# Fitting an antibody to a 4Fe-4S dicluster protein

How can an antibody grip a surface rich in glycine, cysteine and proline? This site on a 4Fe-4S dicluster domain-containing protein mixes hydrophobic side chains with loops whose polar backbone needs hydrogen-bond partners once water is displaced. A binder has to accommodate both.

Target sequence: MASKYSFIIKVDEEKCKGCGLCIGFCPQGVLVISPRRNSKGYHPVEARFQEKCTGCLNCITICPDVAITIYRKISLDREKVKV

Starting antibody Fv: VH: QVQLQQSGPGLVKPSGTLSLTCAVSGAPINDNQFNSWVRQSPGRGLEWIGGITYISSAIYSPSLKSRVTMSVDQPKNQFSLHLTSVTAADTAVYYCARFYRLKEYWGQGTLVTVSS VL: DIQLTQSPSSLSVSVGDRVTITCRASQAITNPIAWYQQKPGKAPKLLLYAARSRGSGVPSRFSGSGSGTDFTLTISSLQPEDFATYYCQHIAYNLFFGGGTKVEIK

Predicted complex (target, then binder):
Amino acid sequence: MASKYSFIIKVDEEKCKGCGLCIGFCPQGVLVISPRRNSKGYHPVEARFQEKCTGCLNCITICPDVAITIYRKISLDREKVKV
Amino acid sequence: QVQLQQSGPGLVKPSGTLSLTCAVSGAPINDNQFNSWVRQSPGRGLEWIGGITYISSAIYSPSLKSRVTMSVDQPKNQFSLHLTSVTAADTAVYYCARFYRLKEYWGQGTLVTVSS
Amino acid sequence: DIQLTQSPSSLSVSVGDRVTITCRASQAITNPIAWYQQKPGKAPKLLLYAARSRGSGVPSRFSGSGSGTDFTLTISSLQPEDFATYYCQHIAYNLFFGGGTKVEIK
């Protein structure tokens, strides 16, 4: 779990309904619709380009399903970013 | 009760700059809500322009990105839109809005006409 | 590049009627659409997102369905406050809306 990225986006794929809001509000293009279906038949988003994330929090702020968490690396550990 | 009050000129000359301000009452602007602008015109329908948070993290529509800036004035509890080099195609009703998940608050709308 | 075509462009209906509005994308889309309601002189209001999930405070008479290219909004029993214009929207790299459907009193 040691990541070279300063921020890591985690998507709860079972909560996500794939509405695309977080994709539209990500200035760095980190998020895309995945080819997978969750148990409810939705195609959840995934953070395919994690290395581009700057930690701006737009995706957390806009997600209607509360499906997105961002972690910030602090030293050798991670801290959940509050919104 | 959270309210958004828009202000700014309703007439802008071609090649000029469209400038609008949205005053937020009933909530502080540093509450992590997403402060957005949307416009509506007969030829283009509803169009999202962009949004900005209180820490000045902004995202703009790709089609407008070269001409648009947004800002937050925390002391005045306001956020603003600037669109440069306007043409008649920018004539629209402009709305400010604040979004947090499923919560949305909208301004009253401002008709801005681009004309000589 | 994706065009959204709504039909019909307007409807003349009575209170209590079932209303169905369609939205067709010019090509199949993987993320589902949203629906907005707008009354004259007022800002748009989110009704549905992810094709069928209701927004905050949206009554259960509003429902949605569809995938790929064809999507529908249904109002099961029209109420007096439902006379408005309805828009579908697709969010991707550009935020694009359909042309709208005006629902008017007969």
């Amino acid at each position: 779990m040691a990541s070279k990225y300063s921020f890591i986006i985690k998507v709860d794929e079972e909560k996500c309904k794939g509405c695309g809001l977080c994709i539209g509000f990500c200035p760095q293009g980190v998020l895309v619709i995945s080819p997978r279906r969750n148990s409810k038949g939705y195609h959840p988003v995934e953070a395919r380009f994690q290395e581009k994330c700057t930690g701006c929090l737009n995706c957390i702020t806009i997600c209607p399903d509360v499906a997105i968490t961002i972690y910030r690396k602090i030293s050798l550990d991670r801290e959940k970013v509050k919104v | 009760q959270v309210q958004l009050q828009q202000s700014g000129p309703g007439l802008v000359k071609p090649s000029g700059t469209l400038s609008l301000t949205c005053a937020v009452s009933g909530a502080p602007i540093n509450d992590n809500q997403f402060n957005s602008w949307v416009r509506q015109s007969p030829g283009r329908g509803l169009e999202w322009i962009g949004g900005i948070t209180y820490i000045s993290s902004a995202i703009y529509s790709p089609s407008l990105k070269s001409r648009v800036t947004m800002s937050v004035d925390q002391p005045k509890n306001q956020f603003s839109l600037h669109l440069t080099s306007v043409t008649a195609a920018d004539t629209a009703v402009y709305y400010c809005a604040r979004f947090y998940r499923l919560k949305e608050y909208w301004g009253q709308g401002t008709l801005v006409t681009v004309s000589s | 590049d994706i065009q959204l075509t709504q039909s019909p462009s307007s409807l003349s209906v009575s209170v209590g009627d079932r209303v169905t509005i369609t939205c067709r994308a010019s090509q199949a889309i993987t993320n589902p659409i949203a629906w907005y309601q707008q009354k004259p002189g007022k800002a748009p209001k989110l009704l549905l997102y992810a094709a069928r999930s209701r927004g905050s405070g949206v009554p259960s008479r509003f429902s949605g369905s569809g995938s790929g290219t064809d999507f529908t909004l249904t109002i099961s029993s029209l109420q007096p406050e439902d006379f408005a214009t309805y828009y579908c929207q697709h969010i991707a790299y550009n935020l694009f809306f359909g042309g709208g459907t005006k629902v008017e009193i007969k």

All structures and effects on binding described here are computed, not measured. HC and LC mark the antibody's heavy and light chains, and numbering runs sequentially along each chain. Each mutant is made from, and compared with, the current lead, meaning the best design so far.

## HC CDR2 and the target around C56

What does HC T53N do? The starting threonine, in CDR2, only grazes target N58. Predicted affinity increases greatly, and this mutant becomes the current lead. The asparagine hydrogen-bonds to target N58 and to the backbone of target C56, while HC N32 gains a backbone hydrogen bond with target T61. The amide probably reaches polar partners that the shorter threonine cannot.

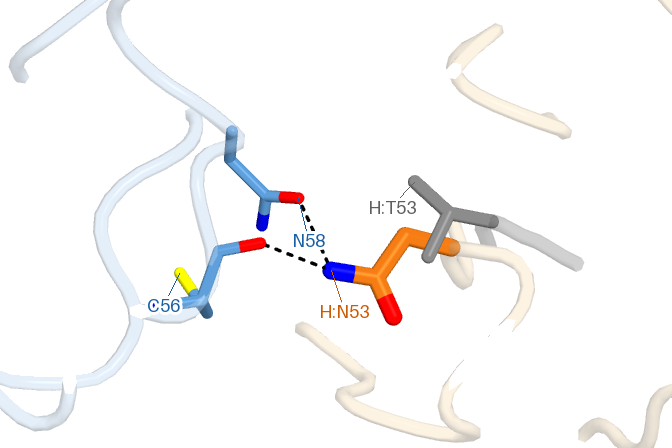
HC T53N beside target C56 and N58, with the old side chain gray, the new one orange and the target's residues blue. In every panel, a dashed line is a polar contact in that particular model; only those that persist from model to model count as bonds in the text.

How does the nearby mutation HC S57W fare? The serine lightly brushes target P27 and C56. The mutant underperforms badly in silico. Tryptophan does rest against target T54 and C56, so the contacts alone do not explain the loss.

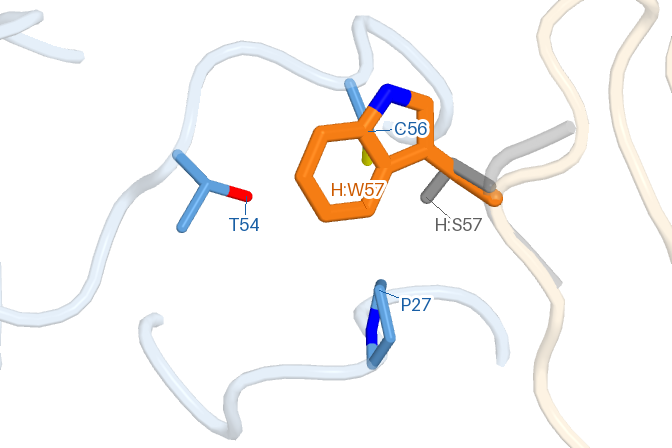
HC S57W with target P27, T54 and C56.

What happens with HC Q33E/N53Q? HC Q33, in CDR1, skims target T61, while HC N53 holds its hydrogen bonds to target C56 and N58. The pair is predicted to be very harmful, and no reliable bound arrangement emerges. A longer amide may overshoot its partners, or the new negative charge may be poorly accommodated.

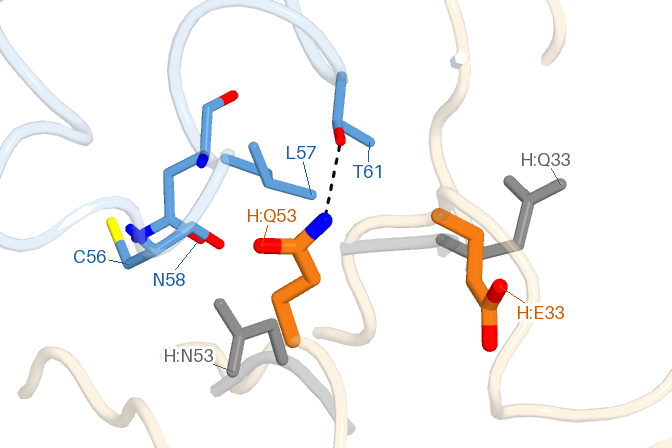
HC Q33E/N53Q with target C56, L57, N58 and T61.

## The CDR3 loops of both chains

What comes of combining HC R101Y with LC R52L? HC R101, in CDR3, shares a backbone-to-backbone hydrogen bond with target T61 and lies against target C63 and V66. LC R52, in CDR2, contacts and hydrogen-bonds to target Y42. Predicted affinity decreases sharply. The tyrosine retains only target V66, and the leucine finds no lasting partner. Losing either arginine's interactions could be responsible.

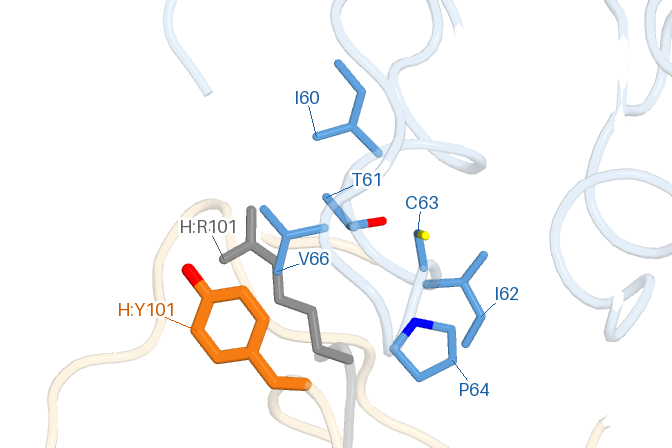
HC R101Y with target T61, C63, V66 and their neighbors.

How does LC CDR3 respond to A92L/L95R? The backbone of LC A92 hydrogen-bonds to that of target G24, and LC L95 leans on target F25. This mutant underperforms severely in silico and cannot be placed on the target with confidence. Extra bulk at a close backbone approach is a plausible cause, as is a charge beside a hydrophobic patch.

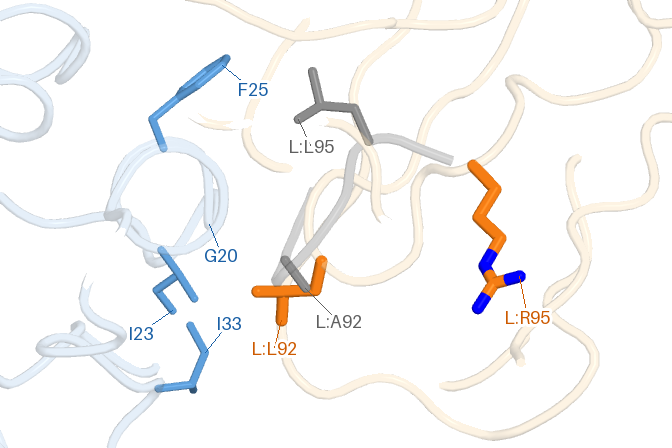
LC A92L/L95R with target G20, I23, F25 and I33.

## HC CDR1 and CDR3 around target F25 and T61

What is the effect of HC N32P/K103R? HC N32, in CDR1, has a backbone hydrogen bond with target T61 and touches target V83, whereas HC K103, in CDR3, has no persistent target contact. The pair is predicted to be helpful and is carried forward in the current lead. Proline keeps the V83 contact without the hydrogen bond, and the arginine stays off the target. HC Y54 and I55 now meet target L57 and C56 respectively, though HC Y100 and LC Y93 lose contacts. Proline may stiffen CDR1 in a useful shape, but its contribution is not isolated.

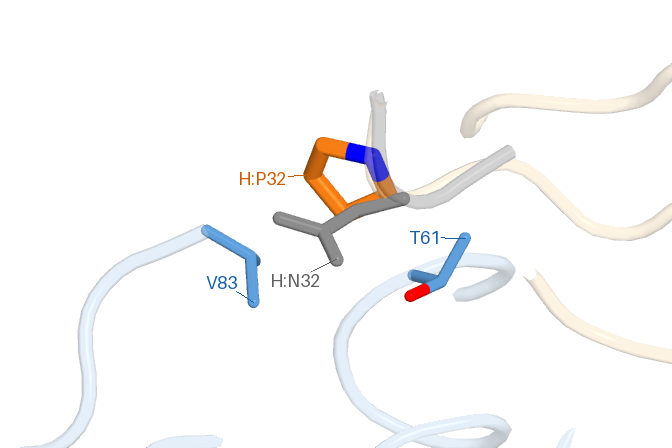
HC N32P with target T61 and V83.

What about HC F34Y/I55R? HC F34, in CDR1, sits against target F25 and N58, and HC I55, in CDR2, against target C56. Predicted affinity is essentially unchanged, so the current lead stays. Tyrosine keeps the phenylalanine's partners, while arginine only skirts target G55 and L57. Elsewhere, packing gained by HC N53 and Y100 may offset that lost by HC Y54.

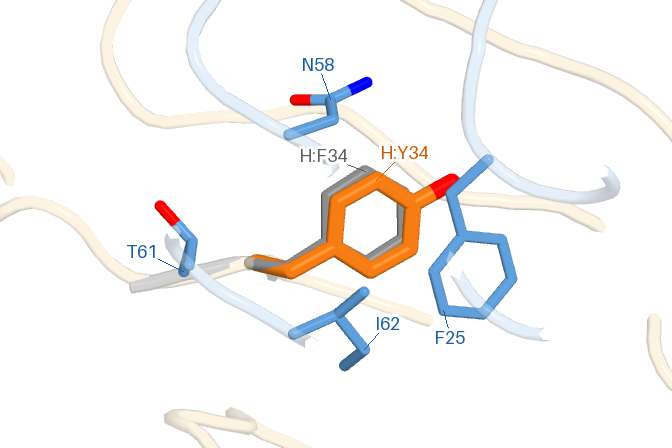
HC F34Y with target F25, N58, T61 and I62.

Where does HC Y54A/R101S leave the design? The CDR2 tyrosine covers target L57, and the CDR3 arginine engages target T61, C63 and V66. These mutations are predicted to be strongly harmful. Alanine makes no stable contact. Serine preserves the backbone bond to target T61 and adds a hydrogen bond to the backbone of target C63, but gives up the arginine's packing. The new bond apparently cannot repay the surface lost across both positions.

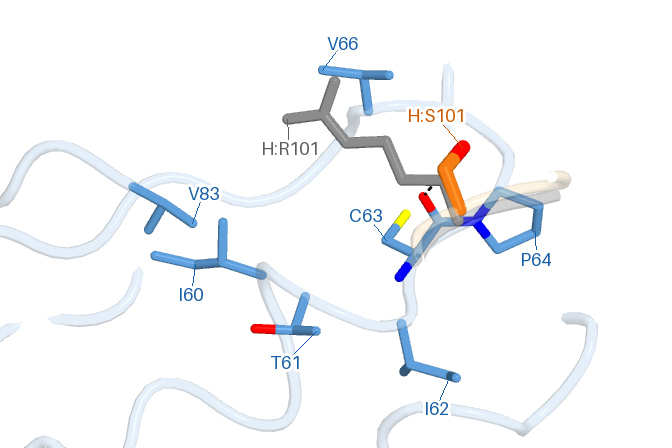
HC R101S with target T61, C63, V66 and surrounding residues.

How does HC P32Q/R101A compare? The proline touches target V83, and the arginine again spans target T61, C63 and V66. There is a large decrease in predicted affinity, with no dependable model of the complex. Alanine cannot supply the arginine's long packing surface, and glutamine may loosen CDR1, so either mutation could be at fault.

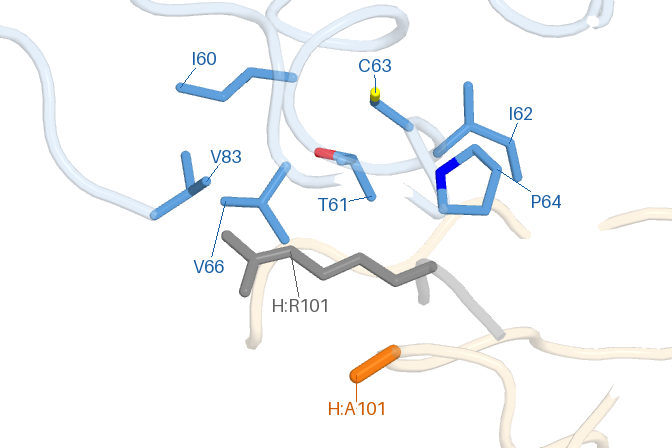
HC R101A, laid onto the earlier design's pose, with target residues including T61, C63 and V66.

What follows from HC Y100V? This CDR3 tyrosine makes only glancing contact with target T61 and V83. The mutant underperforms in silico. Valine has no consistent target contact, although HC R101 gains a hydrogen bond to the backbone of target I60 and LC Y93 reaches target I23. A large ring may offer reach or loop support that a short, branched side chain lacks.

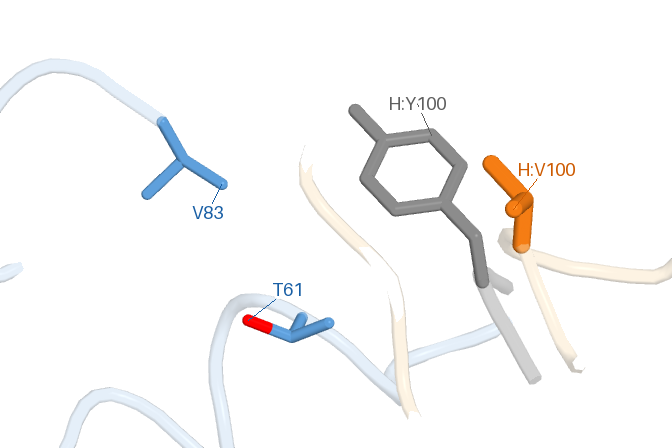
HC Y100V with target T61 and V83.

What does HC F34Y do alone? The phenylalanine's partners are still target F25 and N58. By itself, the mutation is predicted to be very harmful. Tyrosine keeps both, but HC Y54 loses its packing with target L57, as does LC Y49 with target D65. The added hydroxyl may shift the fit. Since HC F34Y/I55R is predicted to be harmless in the same lead, HC I55R seems to compensate, though the contacts do not clearly show how.

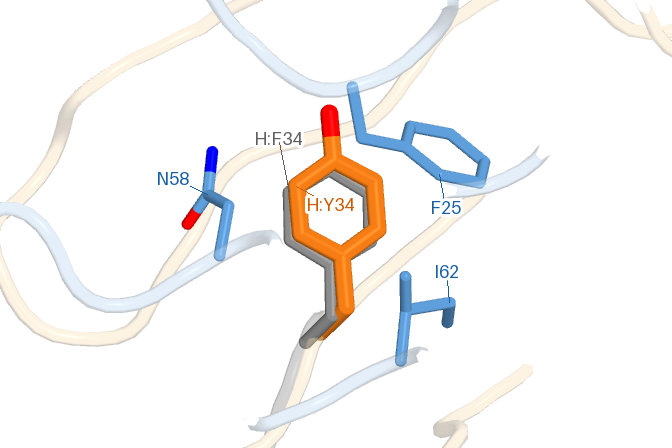
HC F34Y with target F25, N58 and I62.

## The light chain and target C19 to L21

What happens when HC F34L/Y100W joins LC P32M? HC F34 contacts target F25 and N58, HC Y100 grazes target T61 and V83, and LC P32, in CDR1, rests on target G18. The mutant outperforms the current lead in silico and replaces it. Leucine keeps target F25, tryptophan settles against target T61, and methionine stretches over target C19, G20 and I33, while LC N31 lets go of I33. A broader ring and a flexible nonpolar chain probably follow the surface better, but no single mutation can be credited.

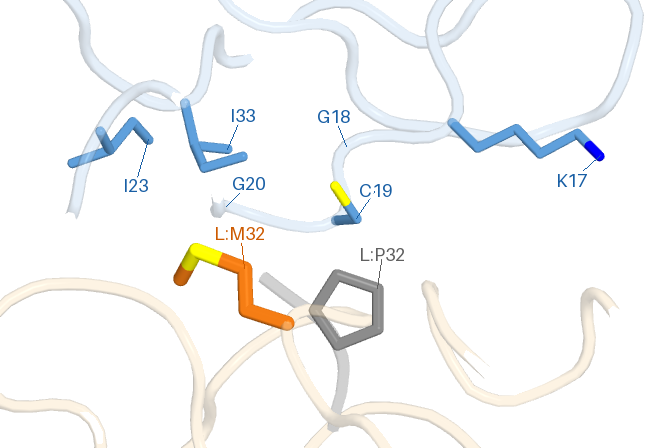
LC P32M with target G18, C19, G20, I33 and their neighbors.

How does LC I91Y fare? The isoleucine, in CDR3, nestles against target L21. Predicted affinity decreases. Tyrosine hydrogen-bonds to the backbone of target C19 and contacts target G20 and L21. However, HC W48 parts from target F25, HC F99 from target I62, and LC M32 from target C19. The larger ring seems to win local contacts by disturbing packing elsewhere.

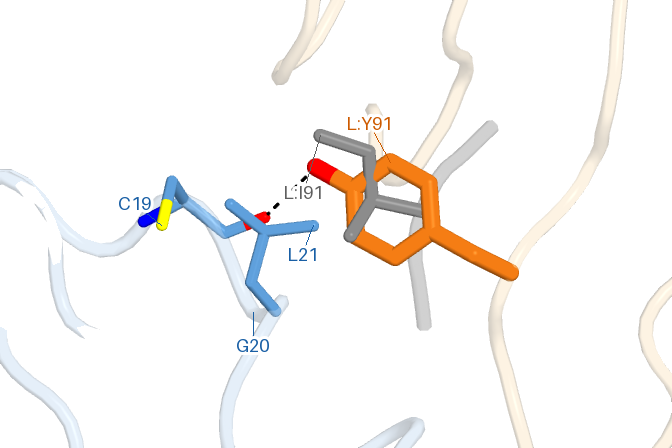
LC I91Y with target C19, G20 and L21.

What if LC I91Y comes with HC I55R/W100Y? In the current lead, LC I91 meets target L21, HC I55 meets target C56, and HC W100 meets target T61. The combination is predicted to be harmful. The arginine shifts to target L57, HC Y100 keeps T61, and LC Y91 again bonds to the C19 backbone. HC F99 loses target I62, and LC Y49 its hydrogen bond to target D65, suggesting a similar disturbance.

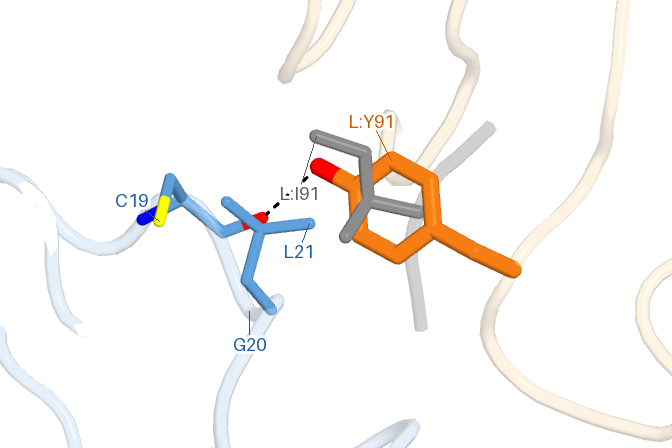
LC I91Y beside target C19, G20 and L21.

And if LC I91Y is paired with HC Q33A? The isoleucine lies on target L21, while the glutamine scarcely reaches target T61. This mutant underperforms in silico. Alanine remains just as marginal, and the tyrosine repeats its backbone bond while covering target C19, G20 and L21. HC F99 again loses target I62, and LC M32 trades target C19 and I33 for I23, pointing to the tyrosine as the likelier cause.

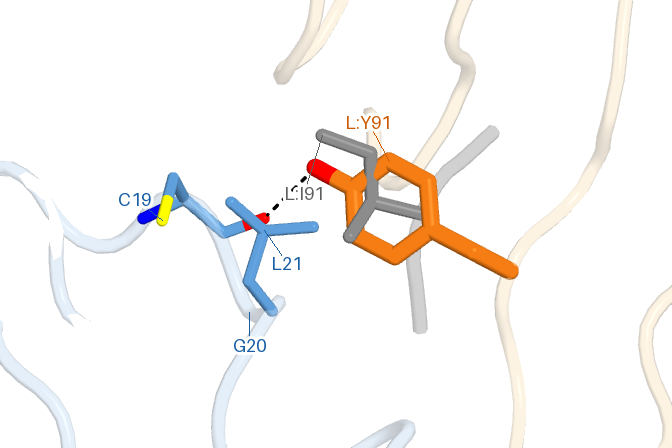
LC I91Y shown with target C19, G20 and L21.

What does HC L34Y/W100Y with LC I91Y yield? The residues being replaced contact target F25, T61 and L21, respectively. The result is a decrease in predicted affinity. HC Y34 touches target F25 and N58, HC Y100 only brushes T61, and LC Y91 bonds to the C19 backbone as before. HC W48 and I59 both lose target F25, and HC F99 loses target I62. The forfeited hydrophobic packing probably outweighs the gains.

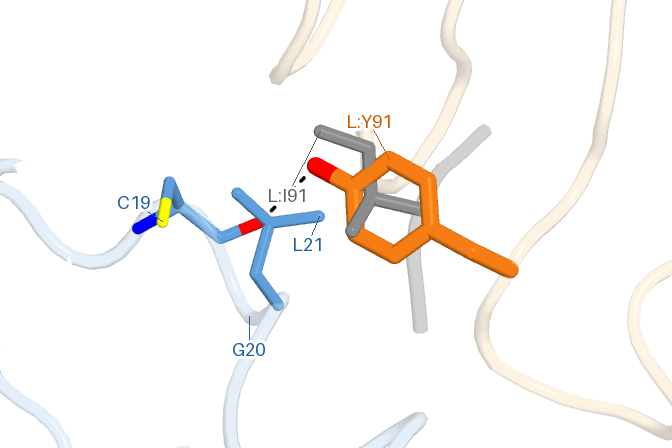
LC I91Y alongside target C19, G20 and L21.

## The whole interface

The best design carries HC N32P/F34L/T53N/Y100W/K103R and LC P32M. It far outperforms the starting antibody in silico, and its interface is modelled with confidence.

Final sequence: VH: QVQLQQSGPGLVKPSGTLSLTCAVSGAPINDPQLNSWVRQSPGRGLEWIGGINYISSAIYSPSLKSRVTMSVDQPKNQFSLHLTSVTAADTAVYYCARFWRLREYWGQGTLVTVSS VL: DIQLTQSPSSLSVSVGDRVTITCRASQAITNMIAWYQQKPGKAPKLLLYAARSRGSGVPSRFSGSGSGTDFTLTISSLQPEDFATYYCQHIAYNLFFGGGTKVEIK

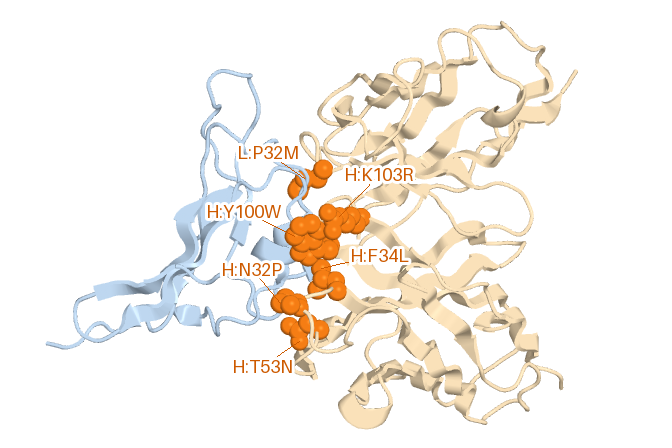
The final complex, with the target pale blue, the binder pale orange and side chains that differ from the start as orange spheres.

What does this target want from a binder? Most clearly, the predictions favor a short amide at HC 53, bonding to target N58 and the C56 backbone. They also favor nonpolar cover: HC L34, W48 and I59 around target F25, HC F99 on target I62, and LC I91 on target L21. Proline at HC 32, a large aromatic at HC 100 and methionine at LC 32 belong to favored combinations. Arginine at HC 101 appears worth keeping for its packing on target C63 and V66, although it is never mutated alone. LC Y49 and S53 supply hydrogen bonds to target D65 and K17.

The predictions disfavor tryptophan at HC 57, valine at HC 100, tyrosine introduced alone at HC 34, and the LC A92L/L95R pair. They also disfavor tyrosine at LC 91, where a new hydrogen bond repeatedly comes with lost packing elsewhere.